Interviewer: What surface of the target does this binder cover?

Designer: The target is a bacterial zinc-binding protein, and the binder, a nanobody, covers a patch of helices, a strand and nearby loops. Leucines, alanines and a methionine lie there among charged and polar residues. Every complex we discuss is a computed model, and every outcome is a prediction rather than a measurement.

Interviewer: The target sequence is: MSVQCACSAAPKLVFSCSGAADVGEIADQAVRLVSREGRGKMFCLAGIGGRVSGIMRSTEAASGIVAVDGCPLNCARKSLEEAGFTEFKHVQLAALGLNKGQSAVTQESIRLVADSVNAMLDAV

The starting nanobody is: EVQLVESGGGLVQPGGSLRLSCAASGGTSDYLMWGWFRQAPGKEREFVAAIFTKSGRTAYADSVKGRFTISADNSKNTAYLQMNSLKPEDTAVYYCAKIRFTNKVDWGQGTLVTVSS

Co-folded model of the target and the binder:
């Protein structure tokens, strides 16, 4: 295996909840934006829930993890915890003033959440 | 144990300006951002502006973009909201907040801004 030193750090992973509500859509879109911008890599939360071996192994190797929940049930956080991951940062959209059923899905709300995720990625 | 105190609210005519301040005391915790929120009578509290404490990046609600400017002086543990071109729909109680990396939010008591002839 020929792994270069400059890219030797495993990627930082970001998991979004899969909620259908407005805040779930904002969370999903923000994480996709973060991934597109290259600051972290969006990873499959369903694979954590299903204990999919490739997803589990990659997550164990991650250099940092951020979980993002729009849903007040904190499905992303709980899914990671149930799978045995305890060292990650968490973004909960309610703390940013984005409450379920009251949060327009806009470029501004998506950017706010993406910037919060980026700040968390810098802290992992 | 952090306490946030807003000041600078008041009555102003449409088109006018106000500058809000939020002084924090106590606590030395790392915070993700300062935030300003507002709540008009009969409405839910809504996001107005944020400034990220480490990067200095700012975010604004669409309704205030171009008219309001958030800033912070972290050495004085103070955030500011410069509000220009005020409109009657900006009338609200304005709350400052500090959002922690743990998602816990520390709230100020609020300061009333009334924009009216």

How do they meet?

Designer: Numbering runs sequentially along each chain, without an antibody scheme. The binder's Met33 and Phe37 rest on target Leu96, while its Phe47 and Ala59 cover target Leu112. Its CDR2 loop meets target Asp115 and Ser116, and CDR3 reaches the strand and target Met120 and Ala123. Each step is compared with the parent sequence, the best design up to that point.

Interviewer: What comes of p.Arg57Tyr with p.Phe101Met?

Designer: The pair scores far below the start. In CDR2, Arg57 forms a salt bridge with target Asp115, though it also lies near the like-charged target Arg111. In CDR3, Phe101 lies against target Met120 and Ala123. Losing the charge or the aromatic ring could matter, but the variant has no reliable placement on the target, and the substitutions cannot be judged separately.

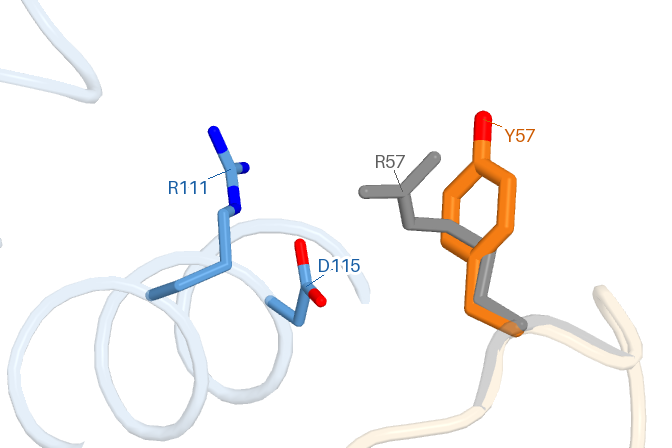
The p.Arg57Tyr substitution beside target Arg111 and Asp115, with the old side chain gray, the new one orange and target residues blue. Each close-up shows one of several predicted models, with close polar atoms joined by dashes; the discussion ignores those that don't recur across predictions.

Interviewer: And p.Met33Leu with p.Arg57Lys?

Designer: That ranks higher and becomes the parent sequence. In CDR1, Leu33 only grazes target Leu96 and Ser116, where methionine packs against Leu96, but the binder's Ile99 now settles onto that leucine. Lys57 stays positive, lies near target Arg39 and lacks the Asp115 salt bridge in this model. Repacking around Leu96 may help, though neither substitution can take the credit alone.

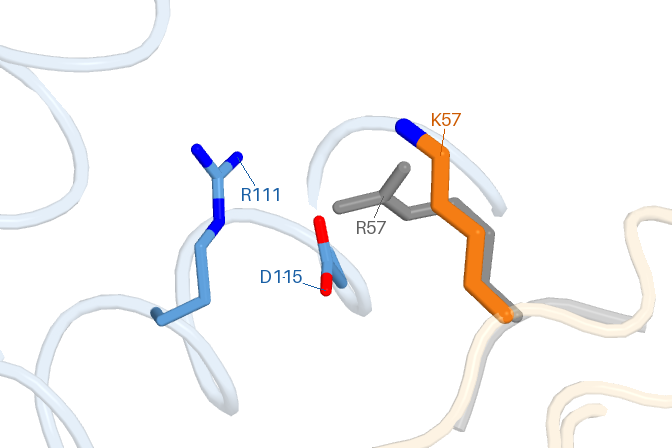
The p.Arg57Lys substitution with target Arg111 and Asp115.

Interviewer: How do p.Ala59Gly and p.Phe101Tyr fare?

Designer: The predicted effect is positive, and both carry forward. Gly59 in CDR2 gives up alanine's contact with target Leu112, while Tyr101 keeps phenylalanine's contacts with target Met120 and Ala123. Tyrosine retains a ring suited to that nonpolar patch, and glycine allows more backbone freedom, but the contacts do not explain the gain.

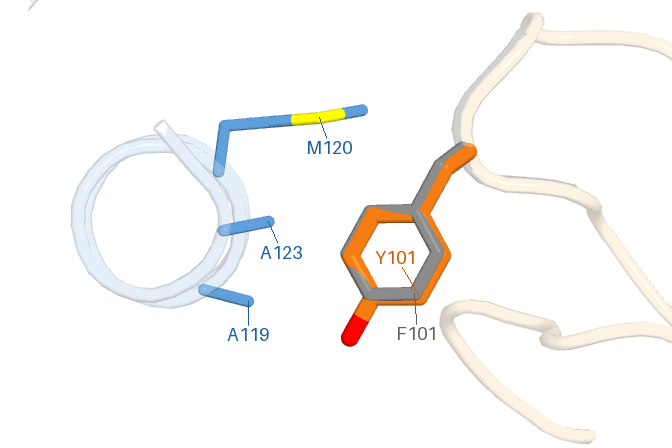
The p.Phe101Tyr substitution with target Ala119, Met120 and Ala123.

Interviewer: What about p.Leu32Asp?

Designer: It is strongly disfavored by the calculation. Leu32 in CDR1 only brushes target Ser116, Ala119 and Met120, yet with aspartate no dependable complex emerges. A charge may be costly beside that largely nonpolar surface, or leucine may support the loop's shape.

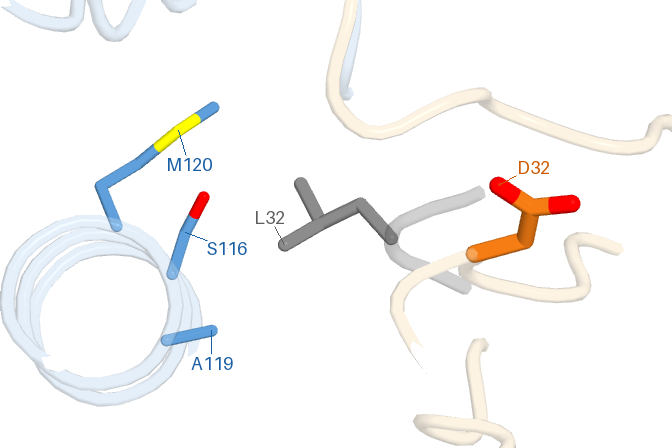
The p.Leu32Asp substitution with target Ser116, Ala119 and Met120.

Interviewer: What does the step with p.Leu32Tyr and p.Ile99Tyr give?

Designer: It ranks much lower. In the parent sequence, Ile99 of CDR3 sits against target Ala95 and Leu96, and Leu32 lightly touches the helix around target Ala119. The larger tyrosines may crowd either site, but the variant's position is too uncertain to show that.

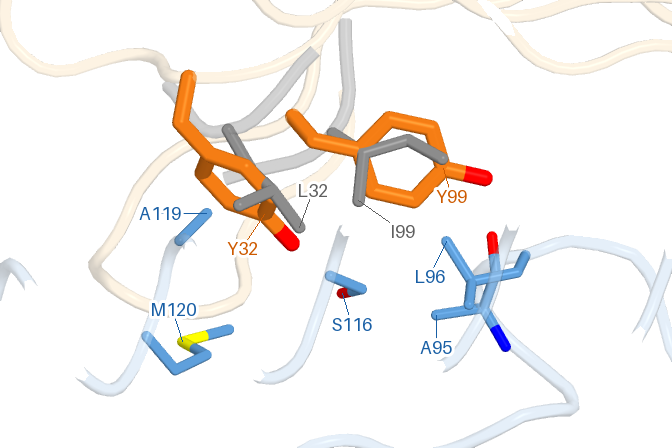
The p.Leu32Tyr and p.Ile99Tyr substitutions with target Ala95, Leu96, Ser116, Ala119 and Met120.

Interviewer: And p.Ala50Tyr with p.Phe52Arg, both in CDR2?

Designer: Together they score far below the parent sequence. Ala50 just reaches target Leu112, and Phe52 lies across target Leu112, Asp115 and Ser116. The substitutions add bulk at one site and replace a ring with a charged chain at the other. Either might spoil the fit, and no trustworthy new contacts are available.

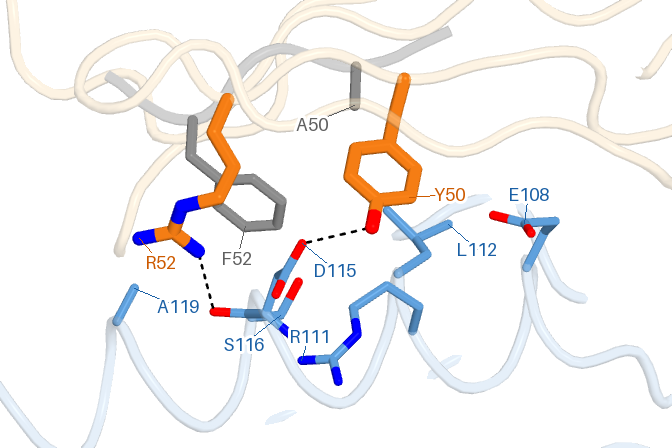
The p.Phe52Arg and p.Ala50Tyr substitutions with target Glu108, Arg111, Leu112, Asp115, Ser116 and Ala119.

Interviewer: How does p.Leu32His with p.Phe52Glu compare?

Designer: The predicted effect is strongly negative, with no settled binding arrangement. Glutamate would put a negative charge where Phe52 meets target Asp115, so repulsion is plausible. Histidine also makes position 32 more polar near target Met120, and it may share the blame.

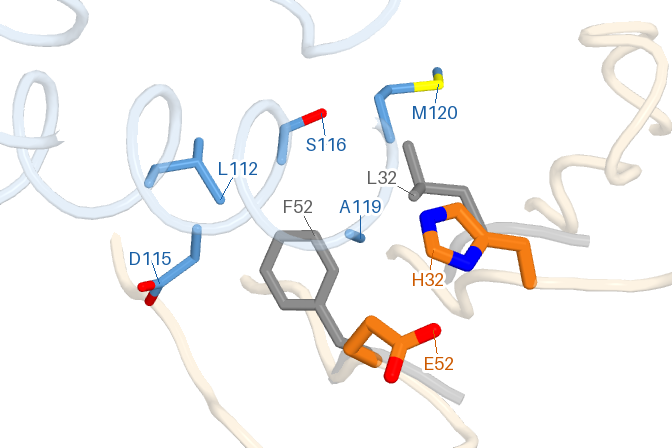
The p.Phe52Glu and p.Leu32His substitutions with target Leu112, Asp115, Ser116, Ala119 and Met120.

Interviewer: What happens with p.Asn103Thr?

Designer: It ranks far lower. Asn103 in CDR3 hydrogen-bonds to the backbone of target His90 and Gln92 and rests against Gln92 and Ala95. The threonine variant cannot be placed with confidence. A strand's backbone offers partners in fixed positions, and threonine's shorter, branched side chain probably cannot reach them as the amide does.

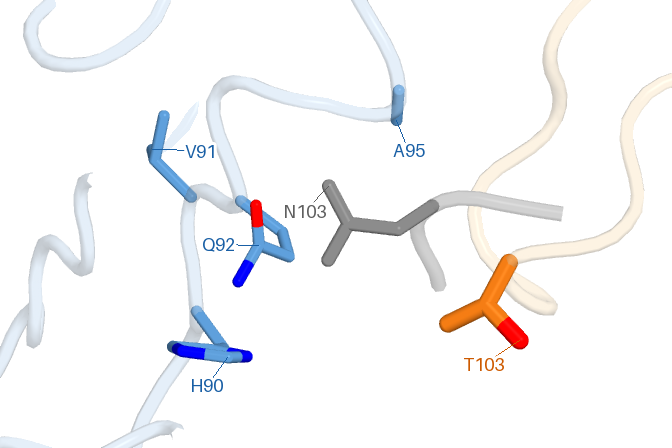
The p.Asn103Thr substitution with target His90, Val91, Gln92 and Ala95.

Interviewer: And p.Leu33Ile with p.Asn103Gln?

Designer: The calculation strongly disfavors them and leaves the docking unresolved. Glutamine keeps the amide but extends it by a carbon, which could misalign the hydrogen bonds to the target strand. Isoleucine also changes the branching near target Leu96, so this step does not isolate the effect of length.

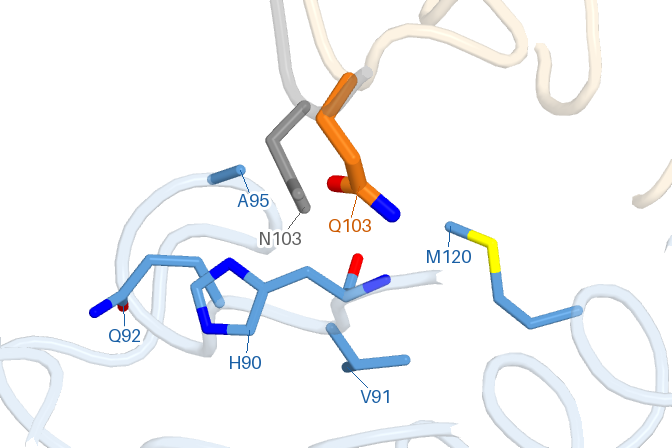
The p.Asn103Gln substitution with target His90, Val91, Gln92, Ala95 and Met120.

Interviewer: What does p.Phe52Arg do by itself?

Designer: It scores far below the parent sequence, so it needs no help from p.Ala50Tyr to do harm. Arginine could in principle pair with target Asp115, but no credible complex results. I infer that this site needs the ring's packing across target Leu112 and Ser116 more than a complementary charge.

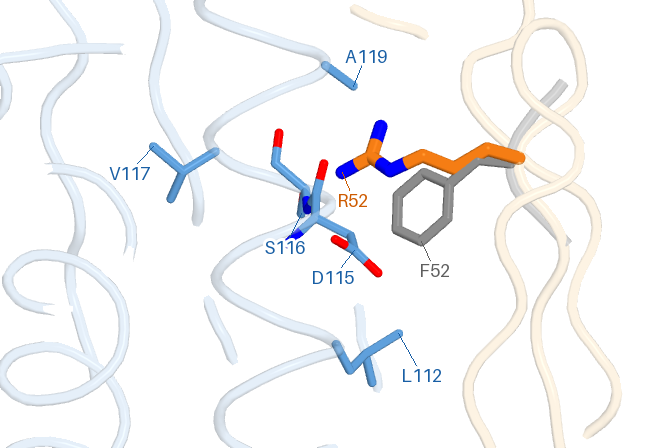
The p.Phe52Arg substitution with target Leu112, Asp115, Ser116, Val117 and Ala119.

Interviewer: How about p.Phe52Ile with p.Ile99Val?

Designer: That combination ranks much lower. Both side chains stay hydrophobic but shrink, so position 52 may cover less of the target helix at Leu112, and position 99 may fall short of target Ala95 and Leu96. The new contacts are uncertain, but hydrophobicity alone seems insufficient at one or both sites.

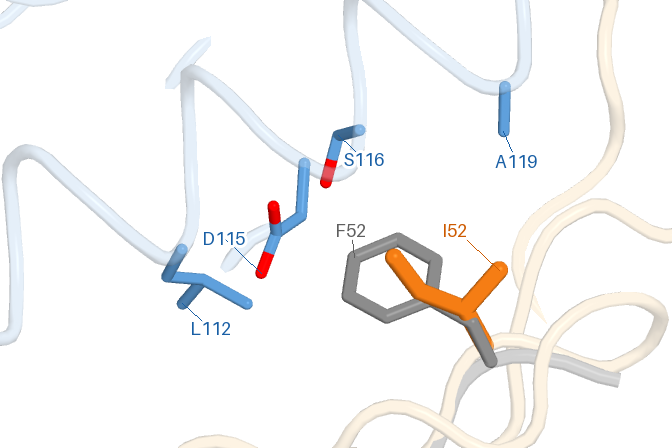
The p.Phe52Ile substitution with target Leu112, Asp115, Ser116 and Ala119.

Interviewer: What follows from p.Leu33Phe and p.Tyr101Asn?

Designer: Their predicted effect is large and negative. Phenylalanine adds bulk where Leu33 skims target Leu96, and asparagine removes the ring lying on target Met120 and Ala123. Crowding, lost nonpolar contact or both could explain why the binder finds no clear position.

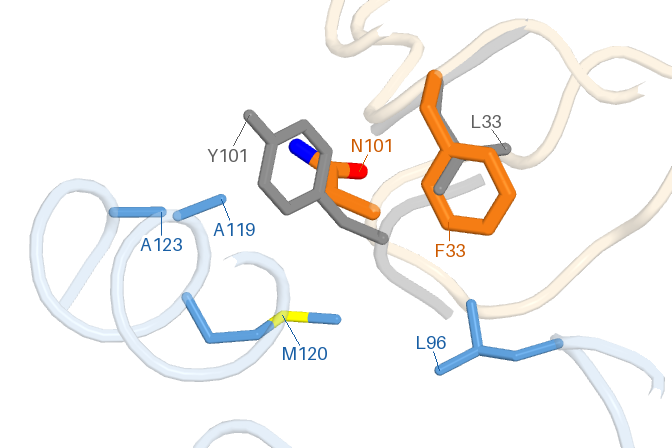
The p.Tyr101Asn and p.Leu33Phe substitutions with target Leu96, Ala119, Met120 and Ala123.

Interviewer: And p.Leu33Gly?

Designer: It is heavily disfavored, and its placement is unreliable. Losing a light touch on target Leu96 hardly explains so much. Leu33 may brace neighboring binder residues, whereas glycine would leave a gap and loosen the backbone.

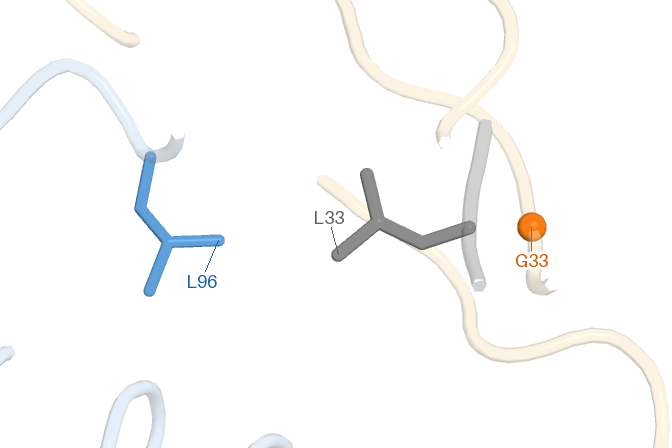
The p.Leu33Gly substitution with target Leu96.

Interviewer: What about p.Thr58Leu?

Designer: It scores above the parent sequence and is kept. Neither residue at this CDR2 position makes steady contact with the target, so the effect appears indirect. In the binder's framework, Glu44 now rests on target Asn99, Arg45 gains a backbone hydrogen bond to Asn99, and Phe47 forms a backbone-to-backbone hydrogen bond with target Gly97. The binder's Asn103 loses its packing on target Gln92. A small shift in how the nanobody sits could account for this.

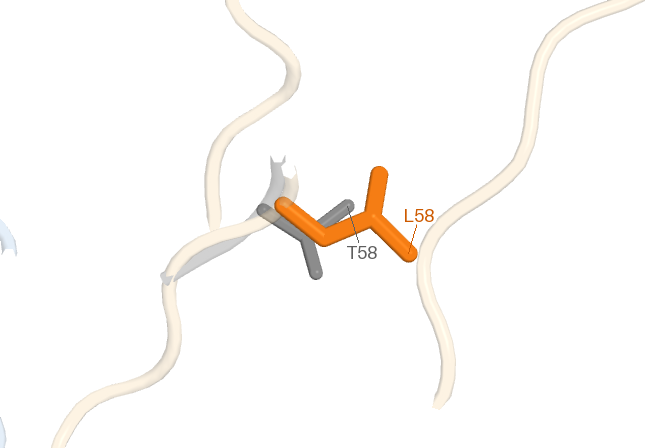
The p.Thr58Leu substitution, with no target residue close enough to be drawn.

Interviewer: How do p.Leu33Asn and p.Lys57Pro fare?

Designer: They rank far lower. In the current parent sequence, Lys57 does form a salt bridge with target Asp115, despite nearby target Arg39 and Arg111. Proline removes that charge and constrains the backbone, while asparagine puts a polar group near target Leu96. With no well-defined complex, either could be responsible.

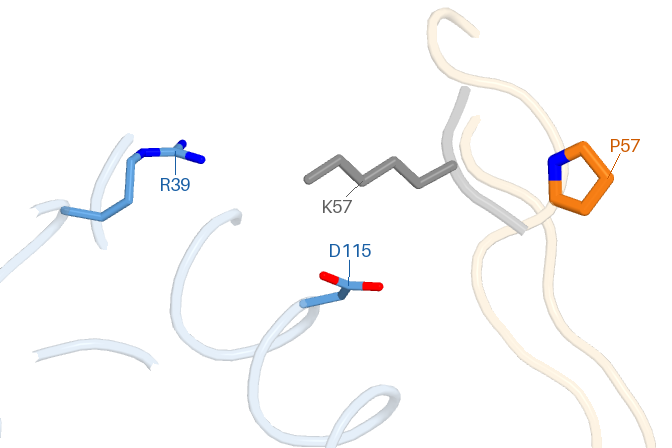
The p.Lys57Pro substitution with target Arg39 and Asp115.

Interviewer: Which design ranks highest overall?

Designer: The one carrying p.Met33Leu, p.Arg57Lys, p.Thr58Leu, p.Ala59Gly and p.Phe101Tyr. It scores far above the start, and its interface is predicted with confidence.

Its sequence is: EVQLVESGGGLVQPGGSLRLSCAASGGTSDYLLWGWFRQAPGKEREFVAAIFTKSGKLGYADSVKGRFTISADNSKNTAYLQMNSLKPEDTAVYYCAKIRYTNKVDWGQGTLVTVSS

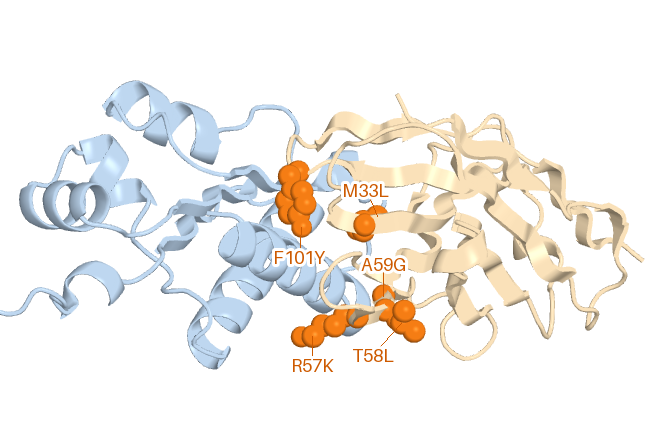
The whole final complex, with the target pale blue, the binder pale orange and side chains that differ from the start as orange spheres.

Interviewer: What does this target want from a binder?

Designer: The predictions favor well-fitted nonpolar coverage. That means the binder's Phe52 and Phe47 on target Leu112, its Phe37 and Ile99 on target Leu96, and an aromatic ring at 101 against target Ala119, Met120 and Ala123. They also favor asparagine at 103 for bonding to the target strand. In the best model, the binder's Lys57 and Lys65 pair with target Asp115 and Glu108, and its framework backbone meets the target loop at Gly97 and Asn99, apparently helped by leucine at 58. The framework positions themselves remain untested.

The clearest things to avoid, each disfavored alone, are aspartate at 32, glycine at 33, arginine at 52 and threonine at 103. The preferences at 57, 99 and 101 rest on paired substitutions and are less certain. The predictions also favor keeping the binder's Leu32 and Leu33, however lightly they touch the target.